Engineer: The target is a STAS/SEC14 domain-containing protein from Myxococcota.

Target sequence: MAKTKTFLYEVSGKAHIAVHGKVPPSDEEWQAYLDHIVNHVSEIRGVLVSTLGGGPSTAQRRAATEHWNRYGSTPKMAIMTVSPIVRGMVKALSWFLGTNLRAFALDDYENARKYLGLGETDIDEIAETVERLRGELGLPQQSAMGSRSPASERTRA

Starting minibinder: MTRREKLRQKLRDAVPVAETSDFGGITAYLDSVEAEFGLDYALKVFTDLMKEDPEYAKELYKNMFLN

Structure prediction before any mutation:
């Protein structure tokens, strides 16, 4: 099978960890993910999502909401992202709507773990899992990311 | 037209482009505002939009995150 996964996830300790690639998951990947969360919802303290900008489509987000409503309360969710804009948007939306969603810098595992109710000893395992899943998706490792808009991008025909 | 009105127009124009789960139209626009005017101003633009159009804020949240 030569298909490349666009989205990976697994349980690590008390956290459900998901890593997005650069595009939305396939619908098959997304449904398997939703089922996986439900099967582990009683075992986890929350969901940690690492993204470089990818995420589910509008239809996939609605499917997730329906899934959560059928099978249990929405767990706490921590989004790890490189974007200070996204972090600020999530903060503002959380104040407006009163949500179980928070956003953190891509390397801010300490505050993410505090939010999710995880122990200090869980940080290394979680970070290692995220980096391993990034590698499996062909994404940059966190230590190699100095993300910004590089001036080197040039338009050619 | 005021700066805020121009930003609102750009955000409205970007929403259809972001339908494929990439909220990049809105976030890319706000990233550009941040680069030129700073993070606090970019977030003020977003906050002002939420106040002017609360239903858009609700839909944006539902369509951008895993909730």
């Amino acid at each position: 099978m030569a298909k490349t996964k666009t989205f990976l996830y697994e349980v690590s300790g008390k956290a459900h960890i998901a890593v997005h690639g650069k595009v939305p998951p396939s619908d098959e990947e997304w449904q398997a993910y939703l089922d996986h969360i439900v099967n582990h919802v009683s075992e986890i303290r929350g969901v940690l999502v690492s993204t470089l900008g990818g995420g589910p489509s509008t239809a996939q987000r609605r499917a997730a909401t329906e899934h959560w409503n059928r099978y249990g309360s929405t767990p706490k969710m921590a989004i790890m992202t490189v974007s200070p804009i996204v972090r600020g948007m999530v903060k503002a939306l959380s104040w407006f709507l009163g949500t179980n969603l928070r956003a953190f810098a891509l390397d801010d595992y300490e505050n993410a773990r505090k939010y999710l109710g995880l122990g200090e000893t869980d940080i290394d395992e979680i970070a290692e899992t995220v980096e391993r899943l990034r590698g499996e998706l062909g994404l940059p490792q966190q230590s190699a990311m100095g993300s910004r808009s590089p001036a080197s991008e040039r338009t050619r025909a | 037209m005021t700066r805020r009105e121009k930003l609102r127009q750009k955000l409205r124009d970007a929403v259809p482009v972001a339908e494929t789960s990439d909220f990049g139209g809105i976030t890319a626009y706000l990233d550009s505002v941040e680069a030129e005017f700073g993070l606090d101003y970019a977030l003020k633009v977003f906050t002002d939009l939420m106040k002017e159009d609360p239903e858009y804020a609700k839909e944006l949240y539902k369509n951008m995150f895993l909730n």

Analyst: Every structure and outcome here comes from computational prediction, and none from a laboratory measurement.

Engineer: What do L39Q in the binder's third helix and M64R in its fourth do?

Analyst: They are expected to hurt badly. Binder L39 originally rests against target P84 and I85, and M64 against target M89, but the mutant cannot be placed reliably. Polar side chains probably suit these nonpolar partners poorly, though neither mutation can be blamed alone.

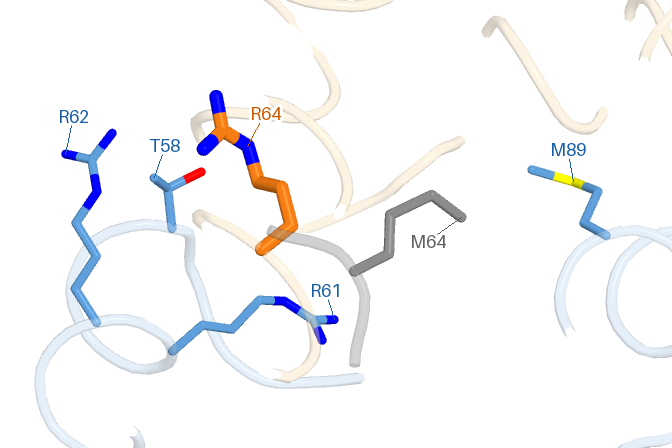
M64R is overlaid on the earlier pose near target T58, R61, R62 and M89, with the old side chain gray, the new orange and target residues blue. These views use one predicted model apiece and draw its polar contacts as dashes; the text follows the consensus of the predictions, so the two can differ.

Engineer: What about M50L in helix 3 with K62L in helix 4?

Analyst: Predicted binding is about the same. Leucine at 50 keeps methionine's contacts with target A92 and L93 but loses F96, which binder A57 picks up. Position 62 makes no consistent contact either way.

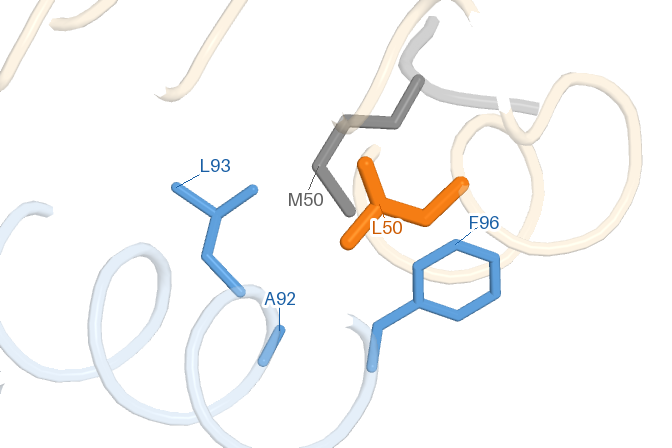
M50L is shown beside target A92, L93 and F96.

Engineer: And L43I in helix 3, with L66H in the tail?

Analyst: They make little predicted difference. Isoleucine, similarly sized and nonpolar, still sits against target G88. Where L66 grazed target V49 and R61, histidine meets A64 and hydrogen-bonds to W68, but binder F65 loses its backbone hydrogen bond to target R61.

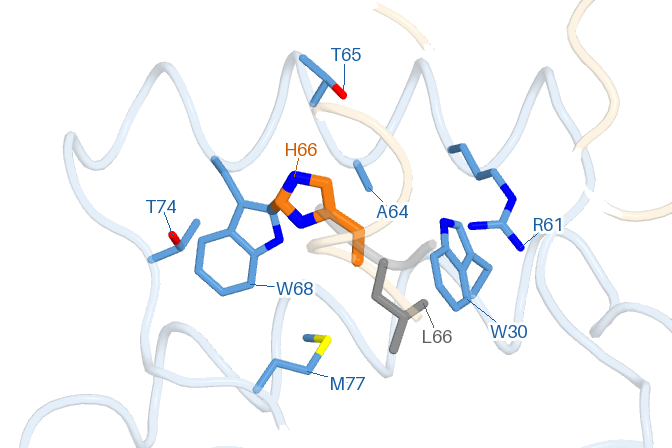
L66H appears among target R61, A64, T65 and W68.

Engineer: How do Y61F and N63L, both in helix 4, fare?

Analyst: The mutant is a comparable predicted binder. Without the hydroxyl, residue 61 keeps target L97 and T99 and adds L93 and L101. Residue 63 goes from brushing target R61 and R62 to contacting T58 and forming a backbone hydrogen bond with R61, while binder F65 loses its own.

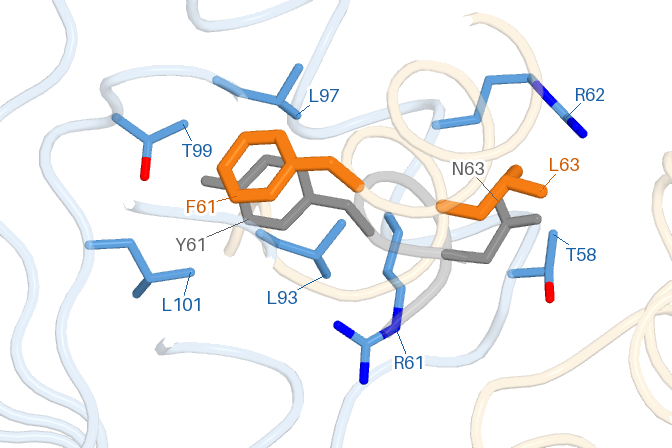
Y61F and N63L are shown with target T58, R61, L93, L97, T99 and L101.

Engineer: What happens with A57W in helix 4 and N67S at the C-terminus?

Analyst: Predicted binding hardly moves. Despite its bulk, tryptophan only skims target L93 and L97, much as alanine skimmed L93. Residue 67 trades a faint contact with target M77 for packing against W30. Binder P54 gains target F96, and F65 loses its bond to R61.

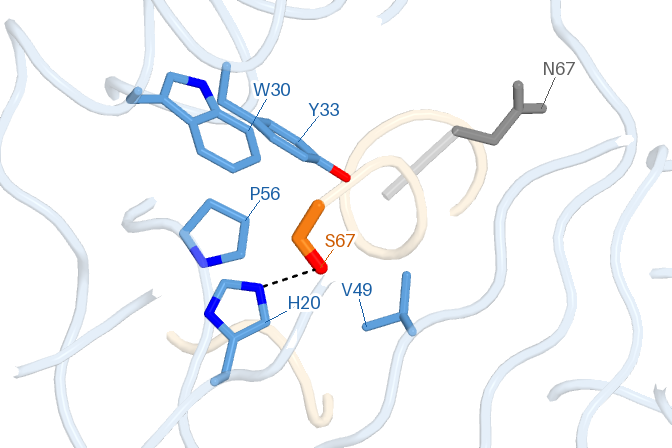
N67S is shown near target W30, Y33 and V49, with the old binder overlaid on the new pose.

Engineer: What about N63H with M64Q?

Analyst: The pair is expected to be neutral. Residue 63 stays at the fringe of target R61 and R62. Glutamine gives up methionine's packing against target M89 for a hydrogen bond to R61, while binder F65 loses one. Methionine therefore seems dispensable at 64.

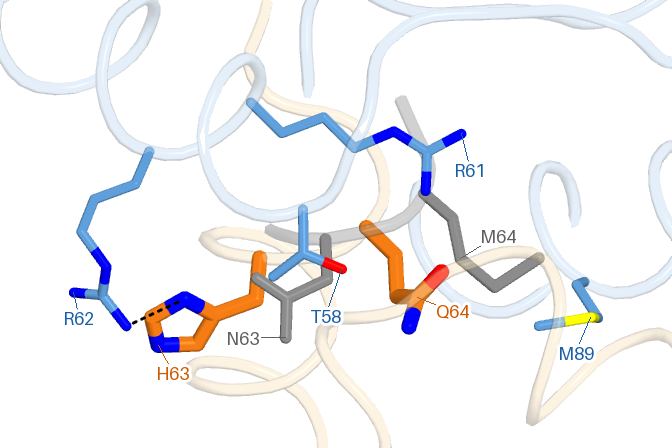
N63H and M64Q appear with target T58, R61, R62 and M89.

Engineer: And T20E in helix 1 with L66V?

Analyst: Predicted binding stays level, so the starting design remains the baseline. Previously unengaged, residue 20 gains a backbone hydrogen bond to target T58, and valine settles against target W68 and M77. Binder P54 and A57 reach target F96, while F65 loses its R61 bond. Extra contacts need not improve a prediction.

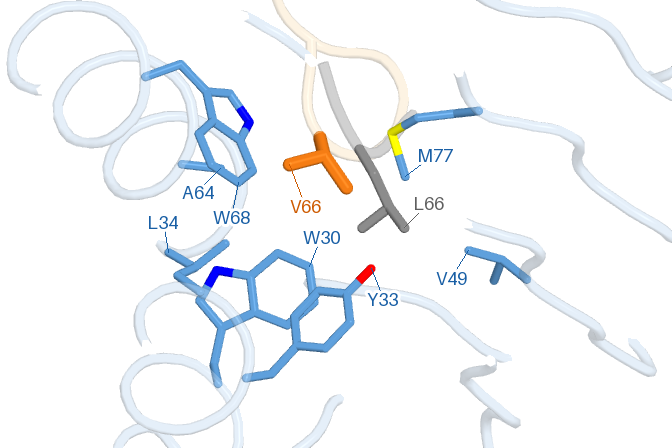
L66V is shown among target V49, A64, W68 and M77.

Engineer: What if E34Y in helix 2 accompanies Y61F?

Analyst: That mutant is a poorer predicted binder. In the baseline, E34 lies against target I85 and Y61 against target L97 and T99; the mutant's placement is uncertain. Y61F was tolerated earlier, which casts suspicion on the bulky ring at 34 without isolating it.

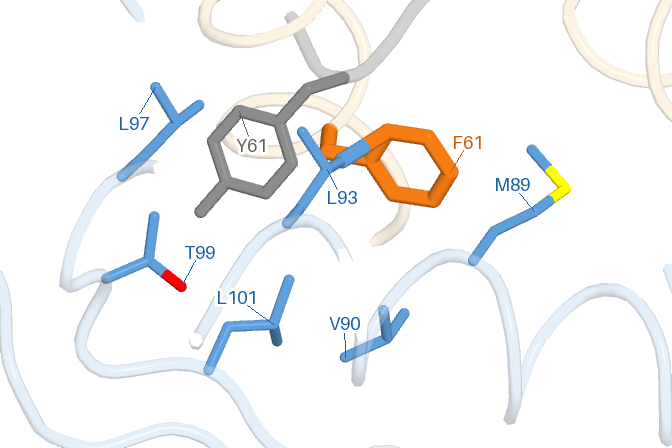
Y61F appears near target L93, L97, T99 and L101.

Engineer: How about F23L in helix 2 with L43D?

Analyst: Predicted binding is far weaker, with no dependable pose. Binder F23 only grazed target R61 and V86, whereas L43 covered G88. Glycine has no side chain and permits close packing, so burying a charged aspartate there is plausibly costly, although F23L may contribute.

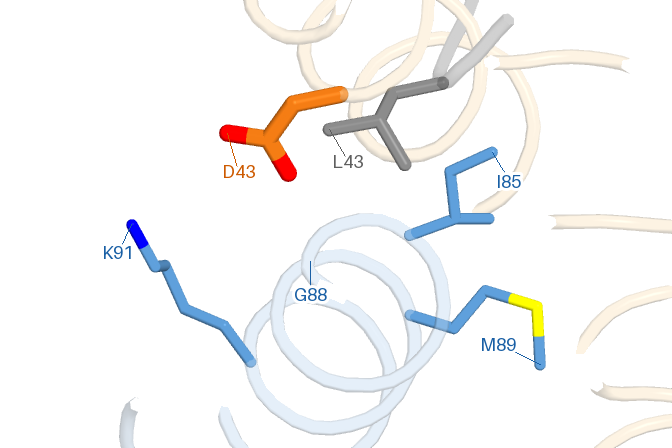
L43D is shown with target I85, G88, M89 and K91.

Engineer: What do E19N in helix 1 and D31E in helix 2 do?

Analyst: They are expected to help, and both enter the baseline. Aspartate 31 scarcely reached target S83 and I85; glutamate, one methylene longer, hydrogen-bonds to S83 and leans on I85. That reach may matter, but residue 19 also changes, losing a faint contact with target T58. Binder P54 and A57 gain target F96, while T27 leaves M89.

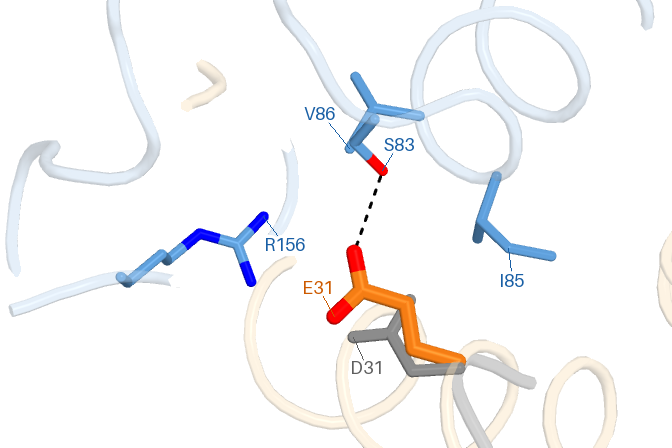
D31E is shown near target S83, I85 and V86, with the old binder overlaid on the new pose.

Engineer: On that baseline, what about I26V in helix 2 with L43Y?

Analyst: This is a much poorer predicted binder, with no trustworthy placement. Binder I26 was touching target M89, and L43 target I85 and G88. Tyrosine may crowd that close fit, while the shorter valine may leave a gap.

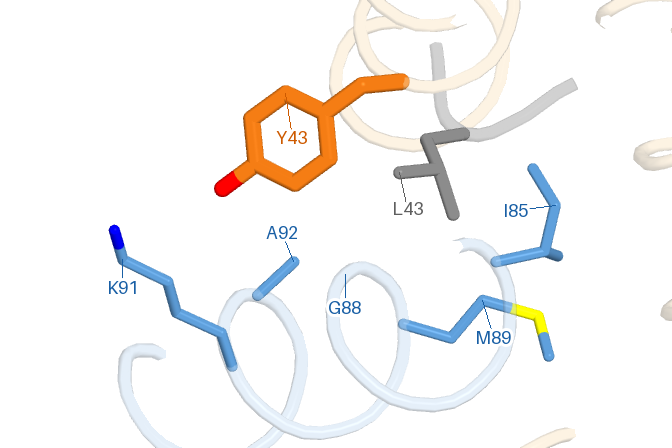
L43Y appears beside target I85, G88, M89 and A92.

Engineer: And L43Q with L60F in helix 4?

Analyst: They are expected to hurt severely. The leucines met target I85 and G88, and L93, respectively; the mutant's contacts cannot be read reliably. Glutamine's polar amide may suit position 43 poorly, or phenylalanine may be too large at 60.

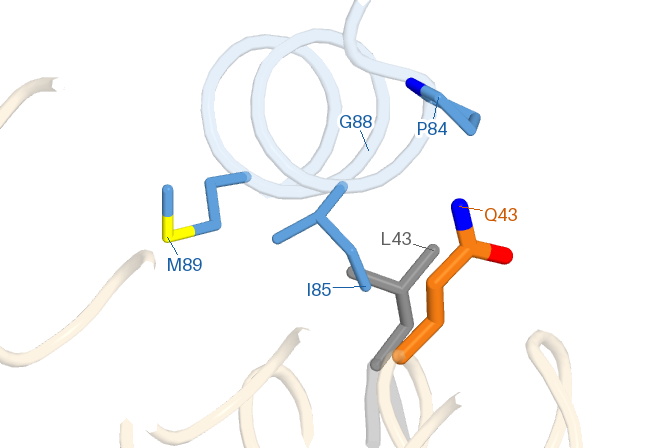
L43Q is shown with target P84, I85, G88 and M89.

Engineer: What comes of F23M with K58V in helix 4?

Analyst: Predicted binding is weaker. Residue 23 still rests on target M89, and residue 58 still just brushes target L97, so the contacts do not explain the decline.

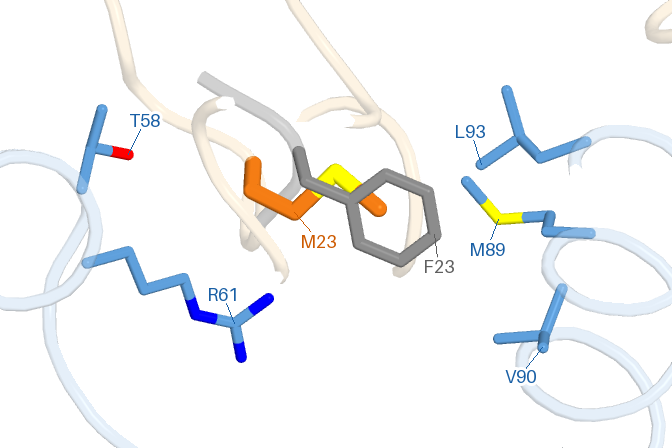
F23M appears near target R61, M89, V90 and L93.

Engineer: How do the tail mutations L66F and N67Q fare?

Analyst: Predicted binding is far stronger, and both join the baseline. Leucine only skimmed target P56 and R61, whereas phenylalanine nestles among W30, L34, I37, A64, H67 and W68, largely nonpolar surroundings that should suit its ring. Asparagine had no stable partner; glutamine contacts target V49 and I79, hydrogen-bonds to R61 and makes a backbone hydrogen bond with Y33. Binder K62 and F65 gain target T65 and T74, respectively, though E31 loses its S83 bond. Either mutation could drive the gain.

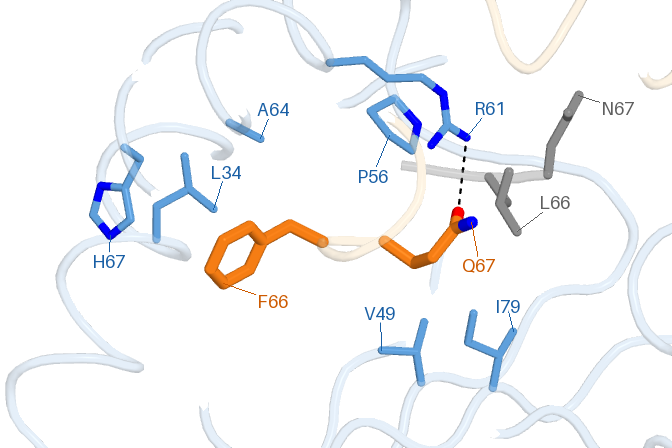
L66F and N67Q are shown with target L34, V49, R61, A64, H67 and I79, with the old binder overlaid on the new pose.

Engineer: What about A42V and M50I, both in helix 3?

Analyst: The mutant is a much better predicted binder and becomes the baseline. Valine presses against target I85, which alanine hardly reached. Methionine 50 was contacting only target L93, while isoleucine spans A92, L93 and F96. These branched side chains may fit the nonpolar surface better, but the pose also shifts, so the cause is uncertain. Binder A18 and S21 gain backbone hydrogen bonds to target R61, and N19 to T58, while binder F23 leaves target R61, V86 and M89.

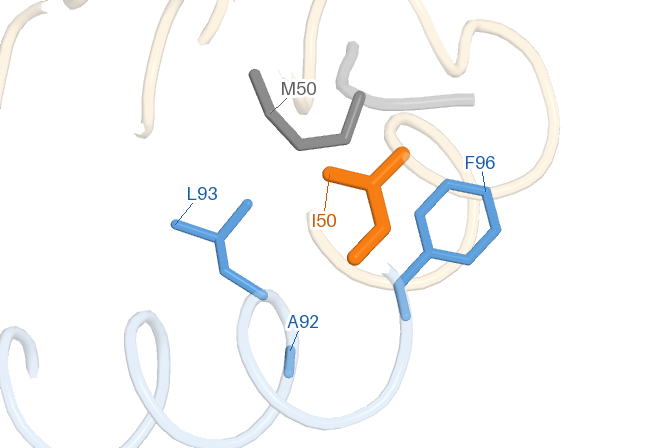
M50I is shown against target A92, L93 and F96.

Engineer: From there, what do I50V and K58Y do?

Analyst: Predicted binding is essentially unchanged. The smaller valine keeps target F96 but loses A92 and L93, suggesting that position 50 need not touch them all. Tyrosine, like lysine, only grazes target L97.

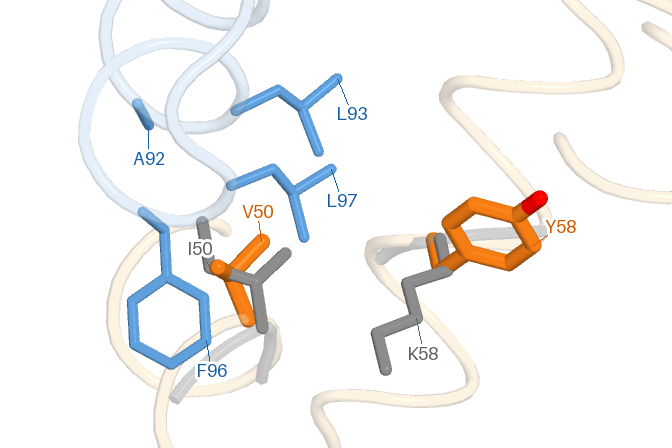
I50V and K58Y appear with target A92, L93, F96 and L97.

Engineer: And D22E, in the loop after helix 1, with Y61K?

Analyst: The pair is expected to hurt. Residue 22 keeps target P24 and S57, while lysine keeps target L97 and T99 but loses L93. Other contacts rearrange: binder N19 gains a hydrogen bond to target R62, for example, and M64 loses its backbone bond to R61. A charge beside leucines may be unfavorable, but D22E could also be responsible.

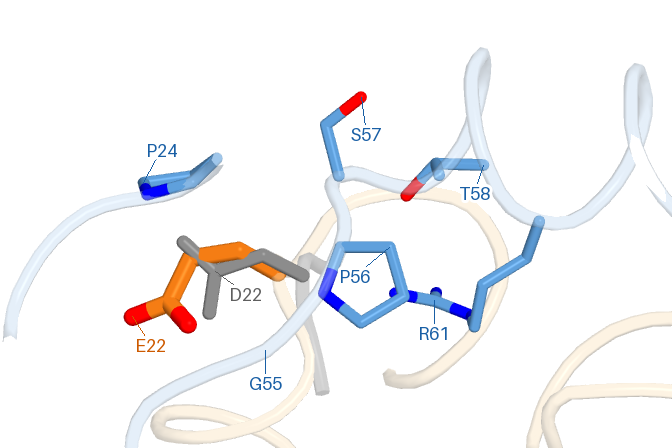
D22E is shown near target P24, P56, S57 and T58.

Engineer: How about Y61H with N63K?

Analyst: It is a similar predicted binder to the baseline. Residue 63 retains its backbone hydrogen bond to target R61. Histidine keeps target L97 and T99 and loses L93, as lysine did, so that loss alone is unlikely to explain the previous result.

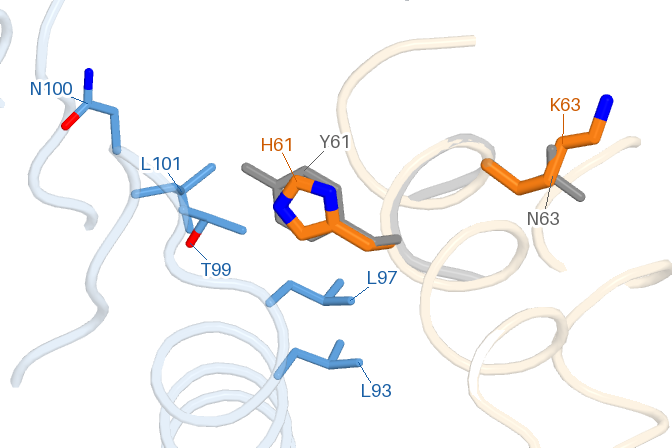
Y61H and N63K appear with target L93, L97, T99 and L101.

Engineer: What happens with G24A in helix 2 and Q67R?

Analyst: Little change is expected. Residue 24 stays in glancing contact with the target's glycine-rich loop around G53. Arginine exchanges glutamine's contacts with target T58, R62 and T65 for T74, and binder A18 gains a backbone hydrogen bond to target T58. The baseline stands.

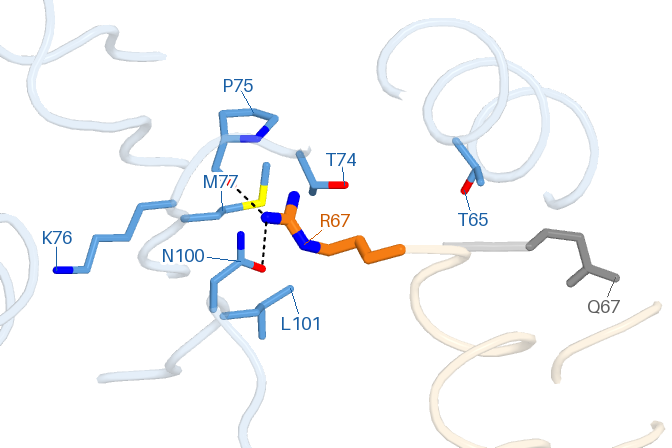
Q67R is shown near target T65, T74 and M77, with the old binder overlaid on the new pose.

Engineer: Which design comes out best overall?

Analyst: The one carrying E19N, D31E, A42V, M50I, L66F and N67Q. Its interface is confidently modelled, and its predicted binding is far stronger than the starting design's.

Final sequence: MTRREKLRQKLRDAVPVANTSDFGGITAYLESVEAEFGLDYVLKVFTDLIKEDPEYAKELYKNMFFQ

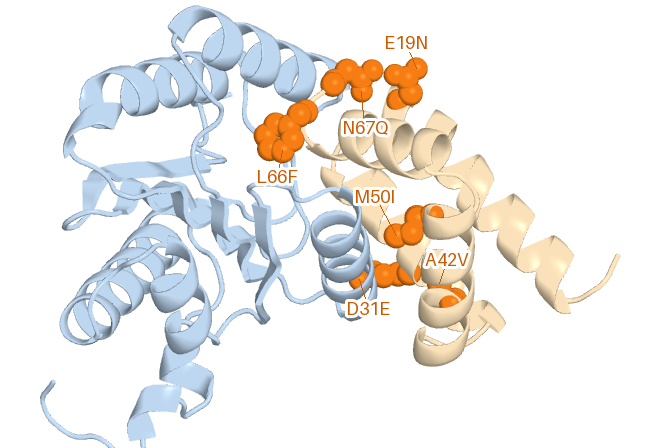
The whole final complex shows the target in pale blue and the binder in pale orange, with mutated side chains as orange spheres.

Engineer: So what does this target want from a binder?

Analyst: The predictions favor nonpolar coverage of the target helix from P84 to L97. Binder L30, L39, V42 and L43 gather around target I85, while F46 and I50 continue along M89, A92, L93 and F96. Position 43 appears to want leucine or isoleucine, position 50 accepts isoleucine or valine, and position 61 tolerates several aromatic rings.

They also favor an aromatic tail: binder F65 meets target I79, V90 and L101, and F66 ends up against W68, T74, M77 and L101, followed by glutamine or arginine at 67. Polar contacts complete the interface, with binder E31 reaching target S83, and backbone hydrogen bonds linking binder 18, 19, 21, 63 and 64 to target T58 or R61.

The predictions argue against aspartate, glutamine or tyrosine at 43, and more tentatively against L39Q with M64R, E34Y, F23M with K58V, and D22E with Y61K. Because the mutations come in pairs, each single-position preference remains an inference.